Side-chain swaps in a nanobody modelled against a bacterial YhcG N-terminal domain-containing protein

Target sequence: MSDKPVSLLIPPEGYADWLGDLKTRIHAAQQRATLAVNRELVLLYWQIGRDILARQAEQGWGAKVIDRLAQDLRRAFPDMKGFSRANLMYMRAFAECFRQPKMRPV

Starting nanobody sequence: QVQLQESGGGLVQAGGSLRLSCAASGTIFSDYVMGWYRQAPGKERELVAGIMPNGLAMYADSVKSRFTISRDNAKNTVYLQMNSLKPEDTAVYYCAAKHGDILGKLYWGQGTQVTVSS

Co-folded model of the target and the binder:
Amino acid sequence: MSDKPVSLLIPPEGYADWLGDLKTRIHAAQQRATLAVNRELVLLYWQIGRDILARQAEQGWGAKVIDRLAQDLRRAFPDMKGFSRANLMYMRAFAECFRQPKMRPV
Amino acid sequence: QVQLQESGGGLVQAGGSLRLSCAASGTIFSDYVMGWYRQAPGKERELVAGIMPNGLAMYADSVKSRFTISRDNAKNTVYLQMNSLKPEDTAVYYCAAKHGDILGKLYWGQGTQVTVSS
Repeated sequence: MSDKPVSLLIPPEGYADWLGDLKTRIHAAQQRATLAVNRELVLLYWQIGRDILARQAEQGWGAKVIDRLAQDLRRAFPDMKGFSRANLMYMRAFAECFRQPKMRPV
Repeated sequence: QVQLQESGGGLVQAGGSLRLSCAASGTIFSDYVMGWYRQAPGKERELVAGIMPNGLAMYADSVKSRFTISRDNAKNTVYLQMNSLKPEDTAVYYCAAKHGDILGKLYWGQGTQVTVSS
């Protein structure tokens, strides 16, 4: 008995064209899923940045509160990479730029 | 102090495409939120697109699906790919940079003219 499975069978008629189309559909579905996740993250990051701006203006949140927020978010969501102090500051900067009523998250 | 220089503007027919570039110097580019603004004659400067250091991007409704912002942190460059251009897109386009640690401050390029003819 060979040390490998039986050799490749000749594929059925039309198999290669069907497989090519299937690969294209799988790639398109993966891309749509990635885009959907990115849209939700952009919206979330913008909202977090807006909240930080508001809390700093209204409640006097300082650097220590932002450091604590980063720690608490990383503890609650250890599999997410986006909750460093630096990234919270980028979210704030992002929301400072995108605050006009005619701008919308994608 | 960051310095920004735009390029790639010009005259293009409606339906055409242009790619704008903005080269940044004088700082660590990867620490900045980058953006493209535009200003048409007699109008206020408006944000068109923005991109975070990690590549997440947001667009104005008027340009979404037609424009794509991207960044190459190794080349200290941000791009705006503009497709399906309309006469309404005619404006001076400005690159802008915002450091995460500095409230209120935006750094601006000198602008590049984009003219879309009908």

The site is a largely helical surface of the target, followed by a loop. The nanobody's CDR1 and CDR2 face a hydrophobic patch that includes target V42, Y45, Y90 and F94. CDR3 meets the charged target residues R92 and E96, and the framework reaches target C97, F98, M103 and R104. Numbering is sequential along each chain and follows no antibody scheme.

Nothing here has been tested at the bench: all structures and effects on binding are model predictions. Each step applies swaps to the baseline, the best nanobody so far, and is judged against it.

Step 1 combines K98R, I102Y and L103H in CDR3, and predicted affinity is lower. In the baseline, binder K98 forms a salt bridge with target E96, while binder L103 rests against target R92 and binder I102 grazes it. The variant cannot be placed reliably, so its contacts are unknown and no swap can be singled out. The starting design remains the baseline.

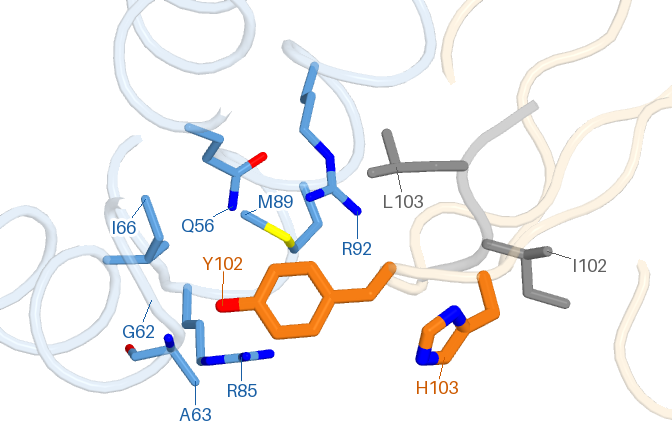
I102Y and L103H near target M89 and R92, with the variant laid onto the earlier design's pose, old side chains gray, new ones orange and target residues blue. In every panel, a dashed line is a polar contact in that particular model; the text counts only contacts that most of the models share.

Step 2 makes M52P, A57S and D101E, which together are predicted to be deleterious. Binder M52 lies among target Y45, Y90, M91 and F94, whereas the other two positions make only slight contact. Proline would shorten that hydrophobic reach and constrain CDR2, a plausible cost, but no dependable pose is available to check it. The swaps are dropped.

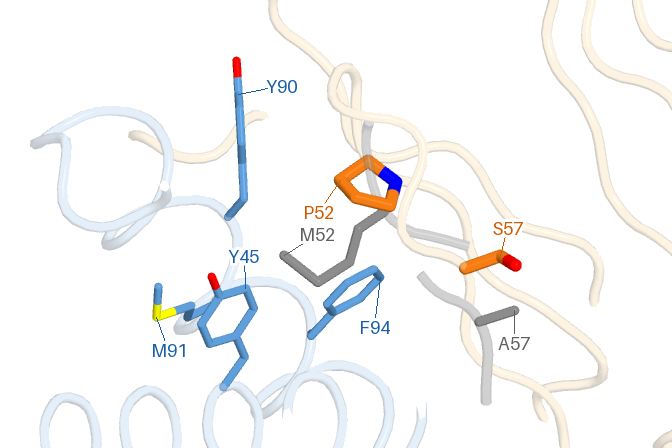
M52P and A57S with target Y45, Y90, M91 and F94.

Step 3 introduces A57G, M58K and L103I, and the set is predicted to be beneficial. Binder K58 keeps methionine's contacts with target V42, W46, F94 and F98, presumably through the hydrocarbon part of its side chain. Binder I103 still lies against target R92, and G57 stays marginal. Elsewhere, binder V33, E44 and R45 gain contact with target A93, K102 and M103, respectively, while binder D61 loses its salt bridge to target R104. The gain cannot be assigned to one swap, and all three enter the baseline.

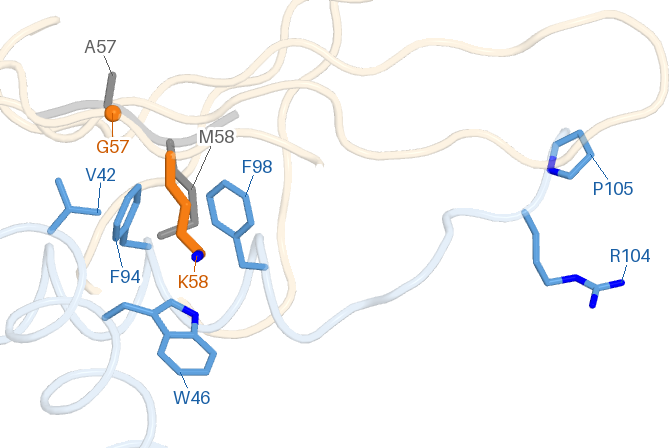
M58K and A57G with target V42, W46, F94 and F98.

Step 4 brings G50D, L56F and G57D into CDR2, and predicted affinity is far lower. Both binder glycines sit at the edge of target F94, and binder L56 nestles against target N38, L41, V42 and Y45. Carboxylates beside a nonpolar patch may be costly to bury, although the complex is too uncertain to show this or to separate it from the larger ring at 56. The baseline stands.

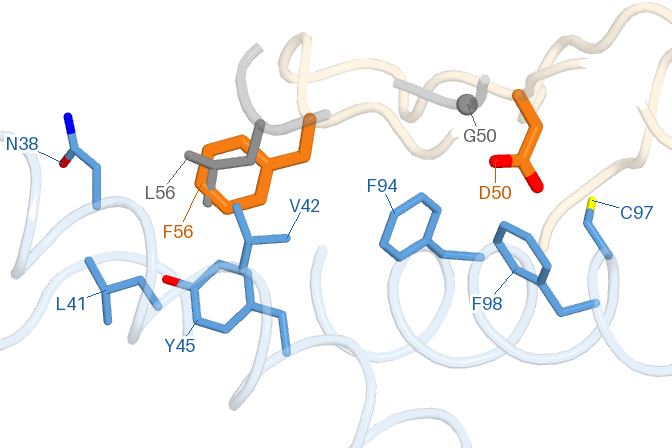
L56F and G50D with target N38, L41, V42, Y45, F94 and F98.

Step 5 pairs V33I with G100Q and is predicted to be strongly deleterious. Binder V33 in CDR1 fits against target Y90, A93 and F94, and the backbone of binder G100 hydrogen-bonds to target R92. Both swaps add bulk close to the same helix, so crowding is possible, but the model finds no trustworthy arrangement. Neither is kept.

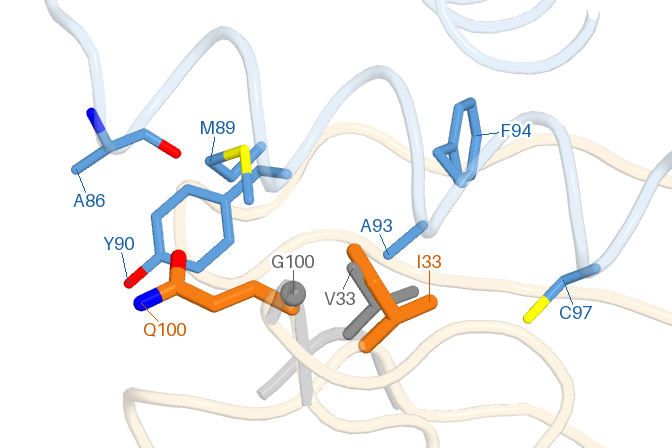
V33I and G100Q with target M89, Y90, A93 and F94.

Step 6 is Y59N alone, and predicted affinity is higher. Tyrosine and asparagine at this CDR2 position both only brush target F98. The contacts of binder E44 and R45 with the target loop disappear, as does that of binder M52 with target Y90, so the contacts do not explain the improvement. N59 joins the baseline.

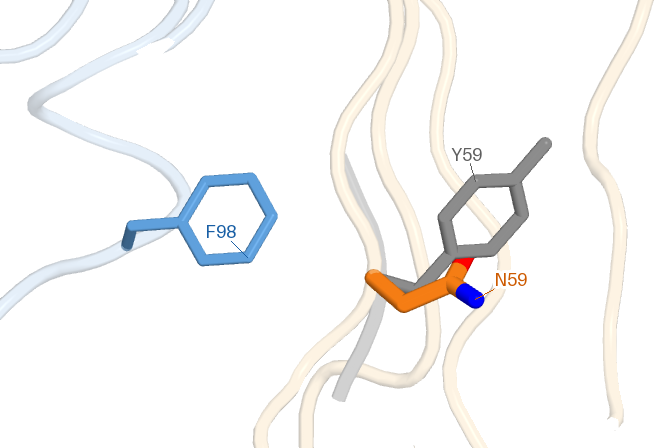
Y59N beside target F98.

Step 7 makes P53S and G104K, giving a much lower predicted affinity. Binder S53 still meets target Y90, and binder K104 retains the backbone hydrogen bond to target E96. Binder D101 even gains a salt bridge to target R85, and binder W108 reaches target M103. The loss is not apparent from these contacts; replacing proline and glycine may instead disturb the shapes of CDR2 and CDR3. Both swaps are discarded.

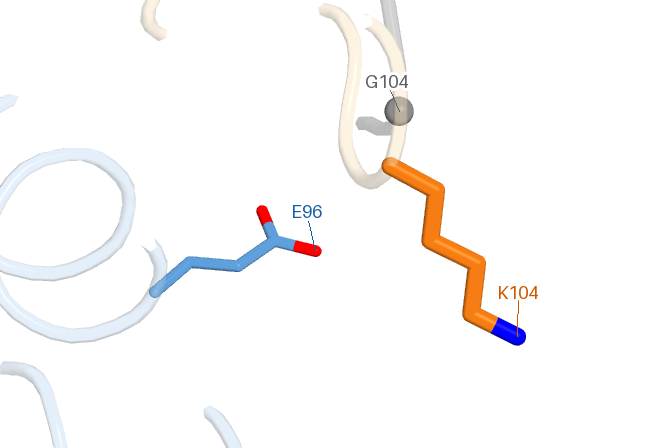
G104K beside target E96.

Step 8 takes K98R by itself, and the swap is predicted to be neutral. Like lysine, the binder's arginine lies along target A93, E96 and C97 and forms the salt bridge with E96. Either long cation seems to serve, which points toward the other swaps of step 1 as the source of that loss, although the baseline has since changed. K98 stays.

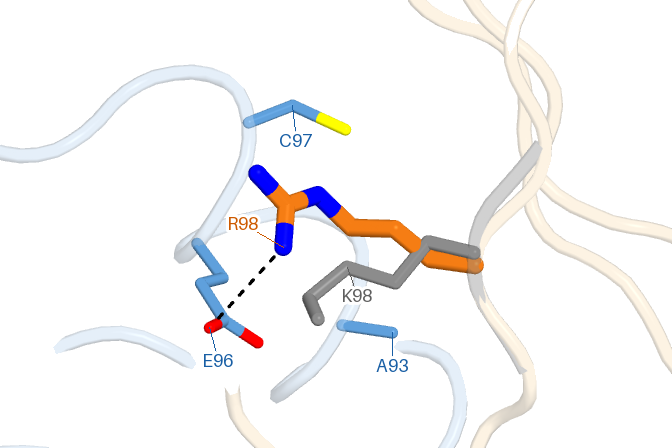
K98R with target A93, E96 and C97.

Step 9 combines G50W, G57W and I102R, with a large drop in predicted affinity. The binder's tryptophans make contacts that the glycines lacked: W50 with target F94, C97 and F98, and W57 with target L35 and N38, including a backbone hydrogen bond to N38. Binder R102 remains peripheral. Meanwhile binder V33 loses target A93 and F94, suggesting that the added bulk displaces an existing fit. The baseline is unchanged.

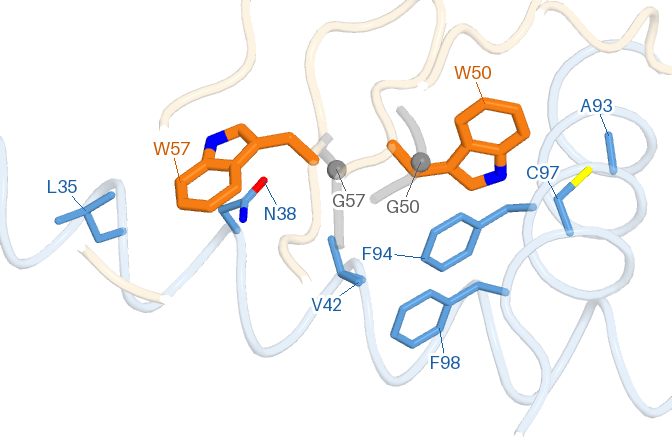
G50W and G57W with target L35, N38, F94, C97 and F98.

Step 10, D101L in CDR3, is predicted to be deleterious. The binder's aspartate only skims target M89 and R92, whereas leucine settles against target A86 and Y90, and binder E44 regains target K102. Removing a negative charge near target R92 may cost more than the new nonpolar contact returns. D101 is retained.

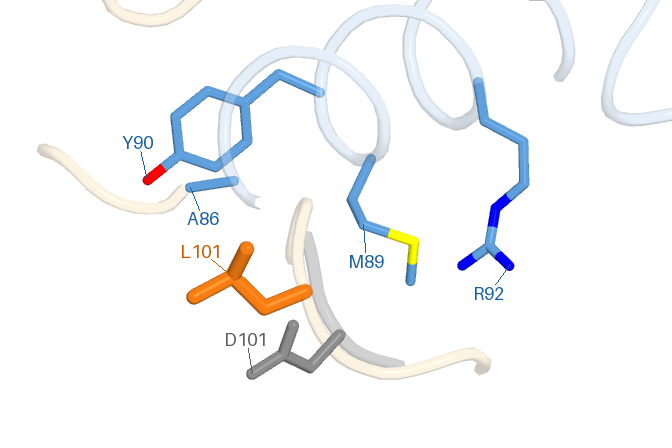
D101L with target A86, M89, Y90 and R92.

Step 11 makes L56G, and predicted affinity falls. The binder's leucine covers target N38, V42 and Y45, while glycine leaves only faint contact with target V42 and F94. Because this swap is made alone, it supports the inference that the leucine side chain contributes by shielding this mostly hydrophobic surface. L56 is kept.

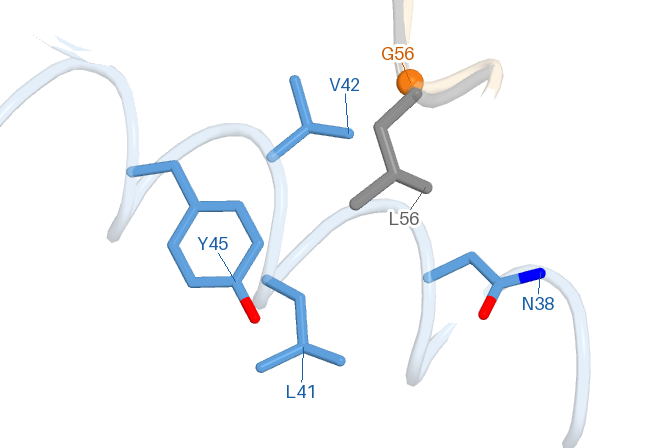
L56G with target N38, L41, V42 and Y45.

Step 12 introduces D31S in CDR1, leaving predicted affinity about the same. The hydrogen bond from binder D31 to target Y90 gives way to a glancing contact, and binder R45 regains target M103. That bond appears dispensable, perhaps because water can satisfy the same polar groups. The baseline does not change.

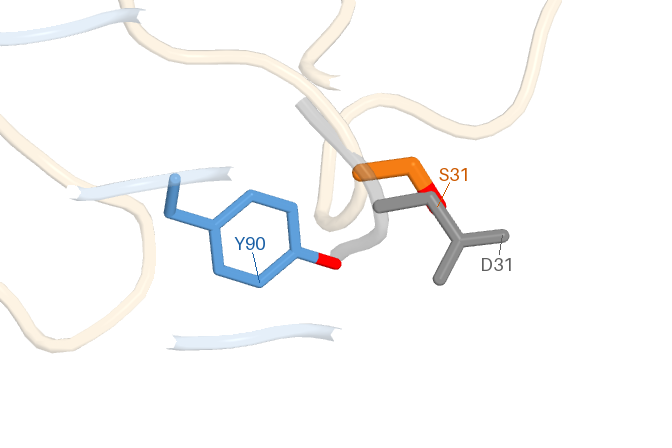
D31S beside target Y90.

Step 13 pairs D31Q with G100A, and the pair is predicted to be beneficial. Binder Q31 gives up the hydrogen bond to target Y90, as serine did. Binder A100 keeps its backbone bond to target R92 and adds contact with target M89 and Y90. The framework also engages the target loop: binder Y37 meets target M103, and binder R45 and L47 form backbone-to-backbone hydrogen bonds with target M103 and P101, respectively. A methyl group filling a small space would fit both this result and the loss with glutamine at 100 in step 5, but neither step isolates that position. Both swaps are carried forward.

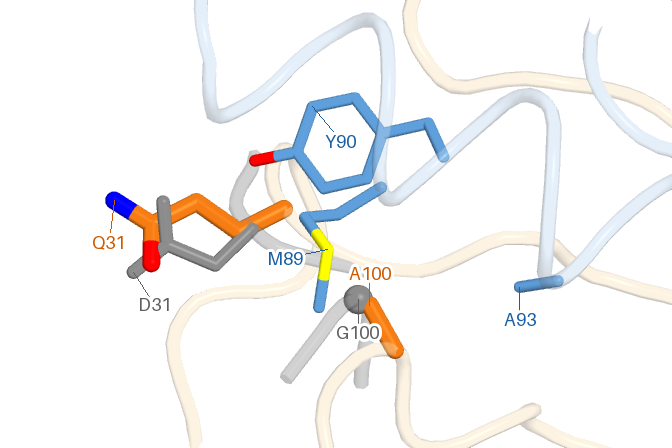
G100A and D31Q with target M89, Y90 and A93.

Step 14 makes I103V, G104D and L106I in CDR3, and predicted affinity is lower. Binder V103 keeps target E96 but no longer reaches target R92. Binder D104 preserves the backbone bond to target E96 while placing a like charge beside it, and binder I106 loses leucine's contact with target M103. The framework's new contacts with the target loop also vanish. Charge repulsion and lost packing may both contribute, and the swaps are set aside.

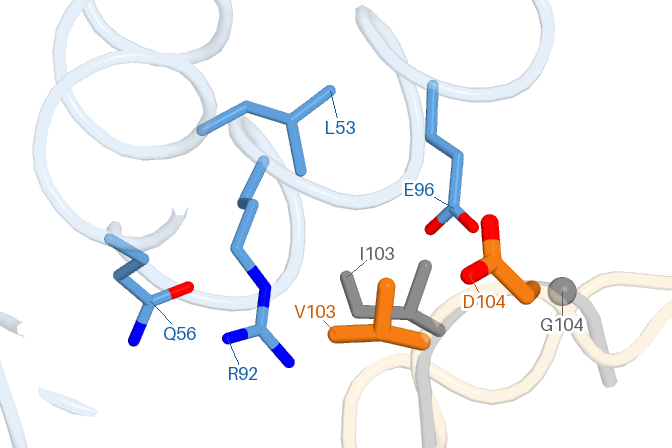
I103V and G104D with target L53, Q56, R92 and E96.

Step 15, N59P, is predicted to be neutral. The binder's proline, like its asparagine, makes only marginal contact with target F98. Since these dissimilar residues perform alike, the gain in step 6 may owe more to removing tyrosine than to any bond made by asparagine. N59 remains.

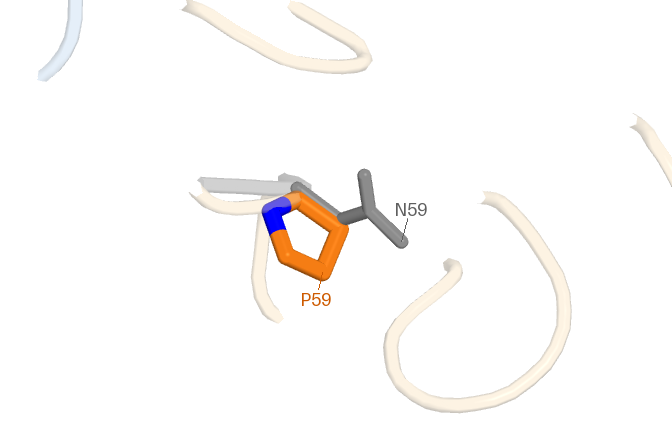
N59P, with no target residue close enough to be drawn.

Step 16 combines P53N, L56F and G104R and is predicted to be highly deleterious. Binder N53 still contacts target Y90, and R104 on the binder keeps the backbone bond to target E96, but binder F56 loses target N38. Binder Y37 trades target M103 for a hydrogen bond to the backbone of target C97, and binder R45 loses its backbone bond to target M103. Binder M52 gains target Y90 as binder V33 loses it. The interface seems to shift, with no single swap identifiable as the cause, and the baseline holds.

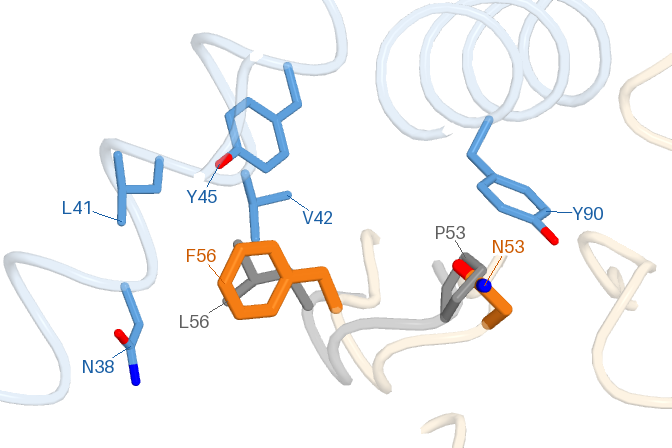
L56F and P53N with target N38, L41, V42, Y45 and Y90.

Step 17 makes P53F, and predicted affinity drops sharply. The binder's phenylalanine keeps target Y90 and adds target N87, while binder L56 loses target L41. Serine, asparagine and phenylalanine at 53 all occur in much poorer variants despite retaining the Y90 contact, so proline's constraint on CDR2 may be what matters. Only phenylalanine is tried alone. P53 is preserved.

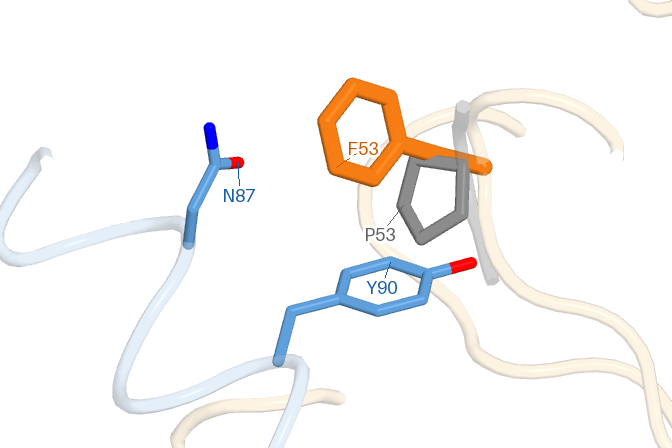
P53F with target N87 and Y90.

The best design overall comes from step 13 and carries D31Q, A57G, M58K, Y59N, G100A and L103I. Its predicted affinity is far higher than that of the start, and its modelled interface is of moderate confidence.

Final nanobody sequence: QVQLQESGGGLVQAGGSLRLSCAASGTIFSQYVMGWYRQAPGKERELVAGIMPNGLGKNADSVKSRFTISRDNAKNTVYLQMNSLKPEDTAVYYCAAKHADIIGKLYWGQGTQVTVSS

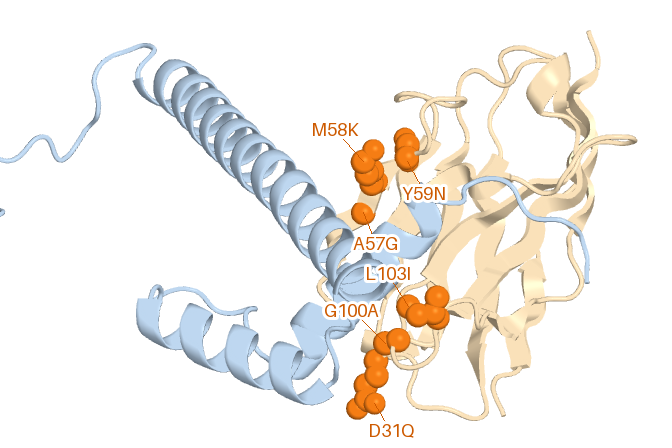
The final complex, with the target pale blue, the binder pale orange and side chains that differ from the start as orange spheres.

On the target's hydrophobic patch, the predictions favor moderately sized nonpolar side chains. Binder V33, M52, P53 and L56 together cover target L41, V42, Y45, Y90, M91 and F94, with single-swap support for proline at 53 and leucine at 56. A long chain at binder 58, lysine or methionine, lies against target F94 and F98. At binder 59, asparagine or proline is preferred to tyrosine, and binder 31 need not hydrogen-bond to target Y90.

In CDR3, the predictions favor lysine or arginine at 98 opposite target E96, and aspartate over leucine at 101 near target R92. Less directly, they support a small residue at binder 100, isoleucine at 103 and glycine at 104. Binder Y37, R45, L47, L106 and W108 complete the modelled interface along the target loop around P101 and M103.

The changes to avoid are replacing binder P53 and stripping the side chain from binder L56. Bulky or acidic residues at binder 50 and 57, and charged ones at 104, are also disfavored, though only on the evidence of combined swaps. Added contacts alone do not ensure higher predicted affinity against this target.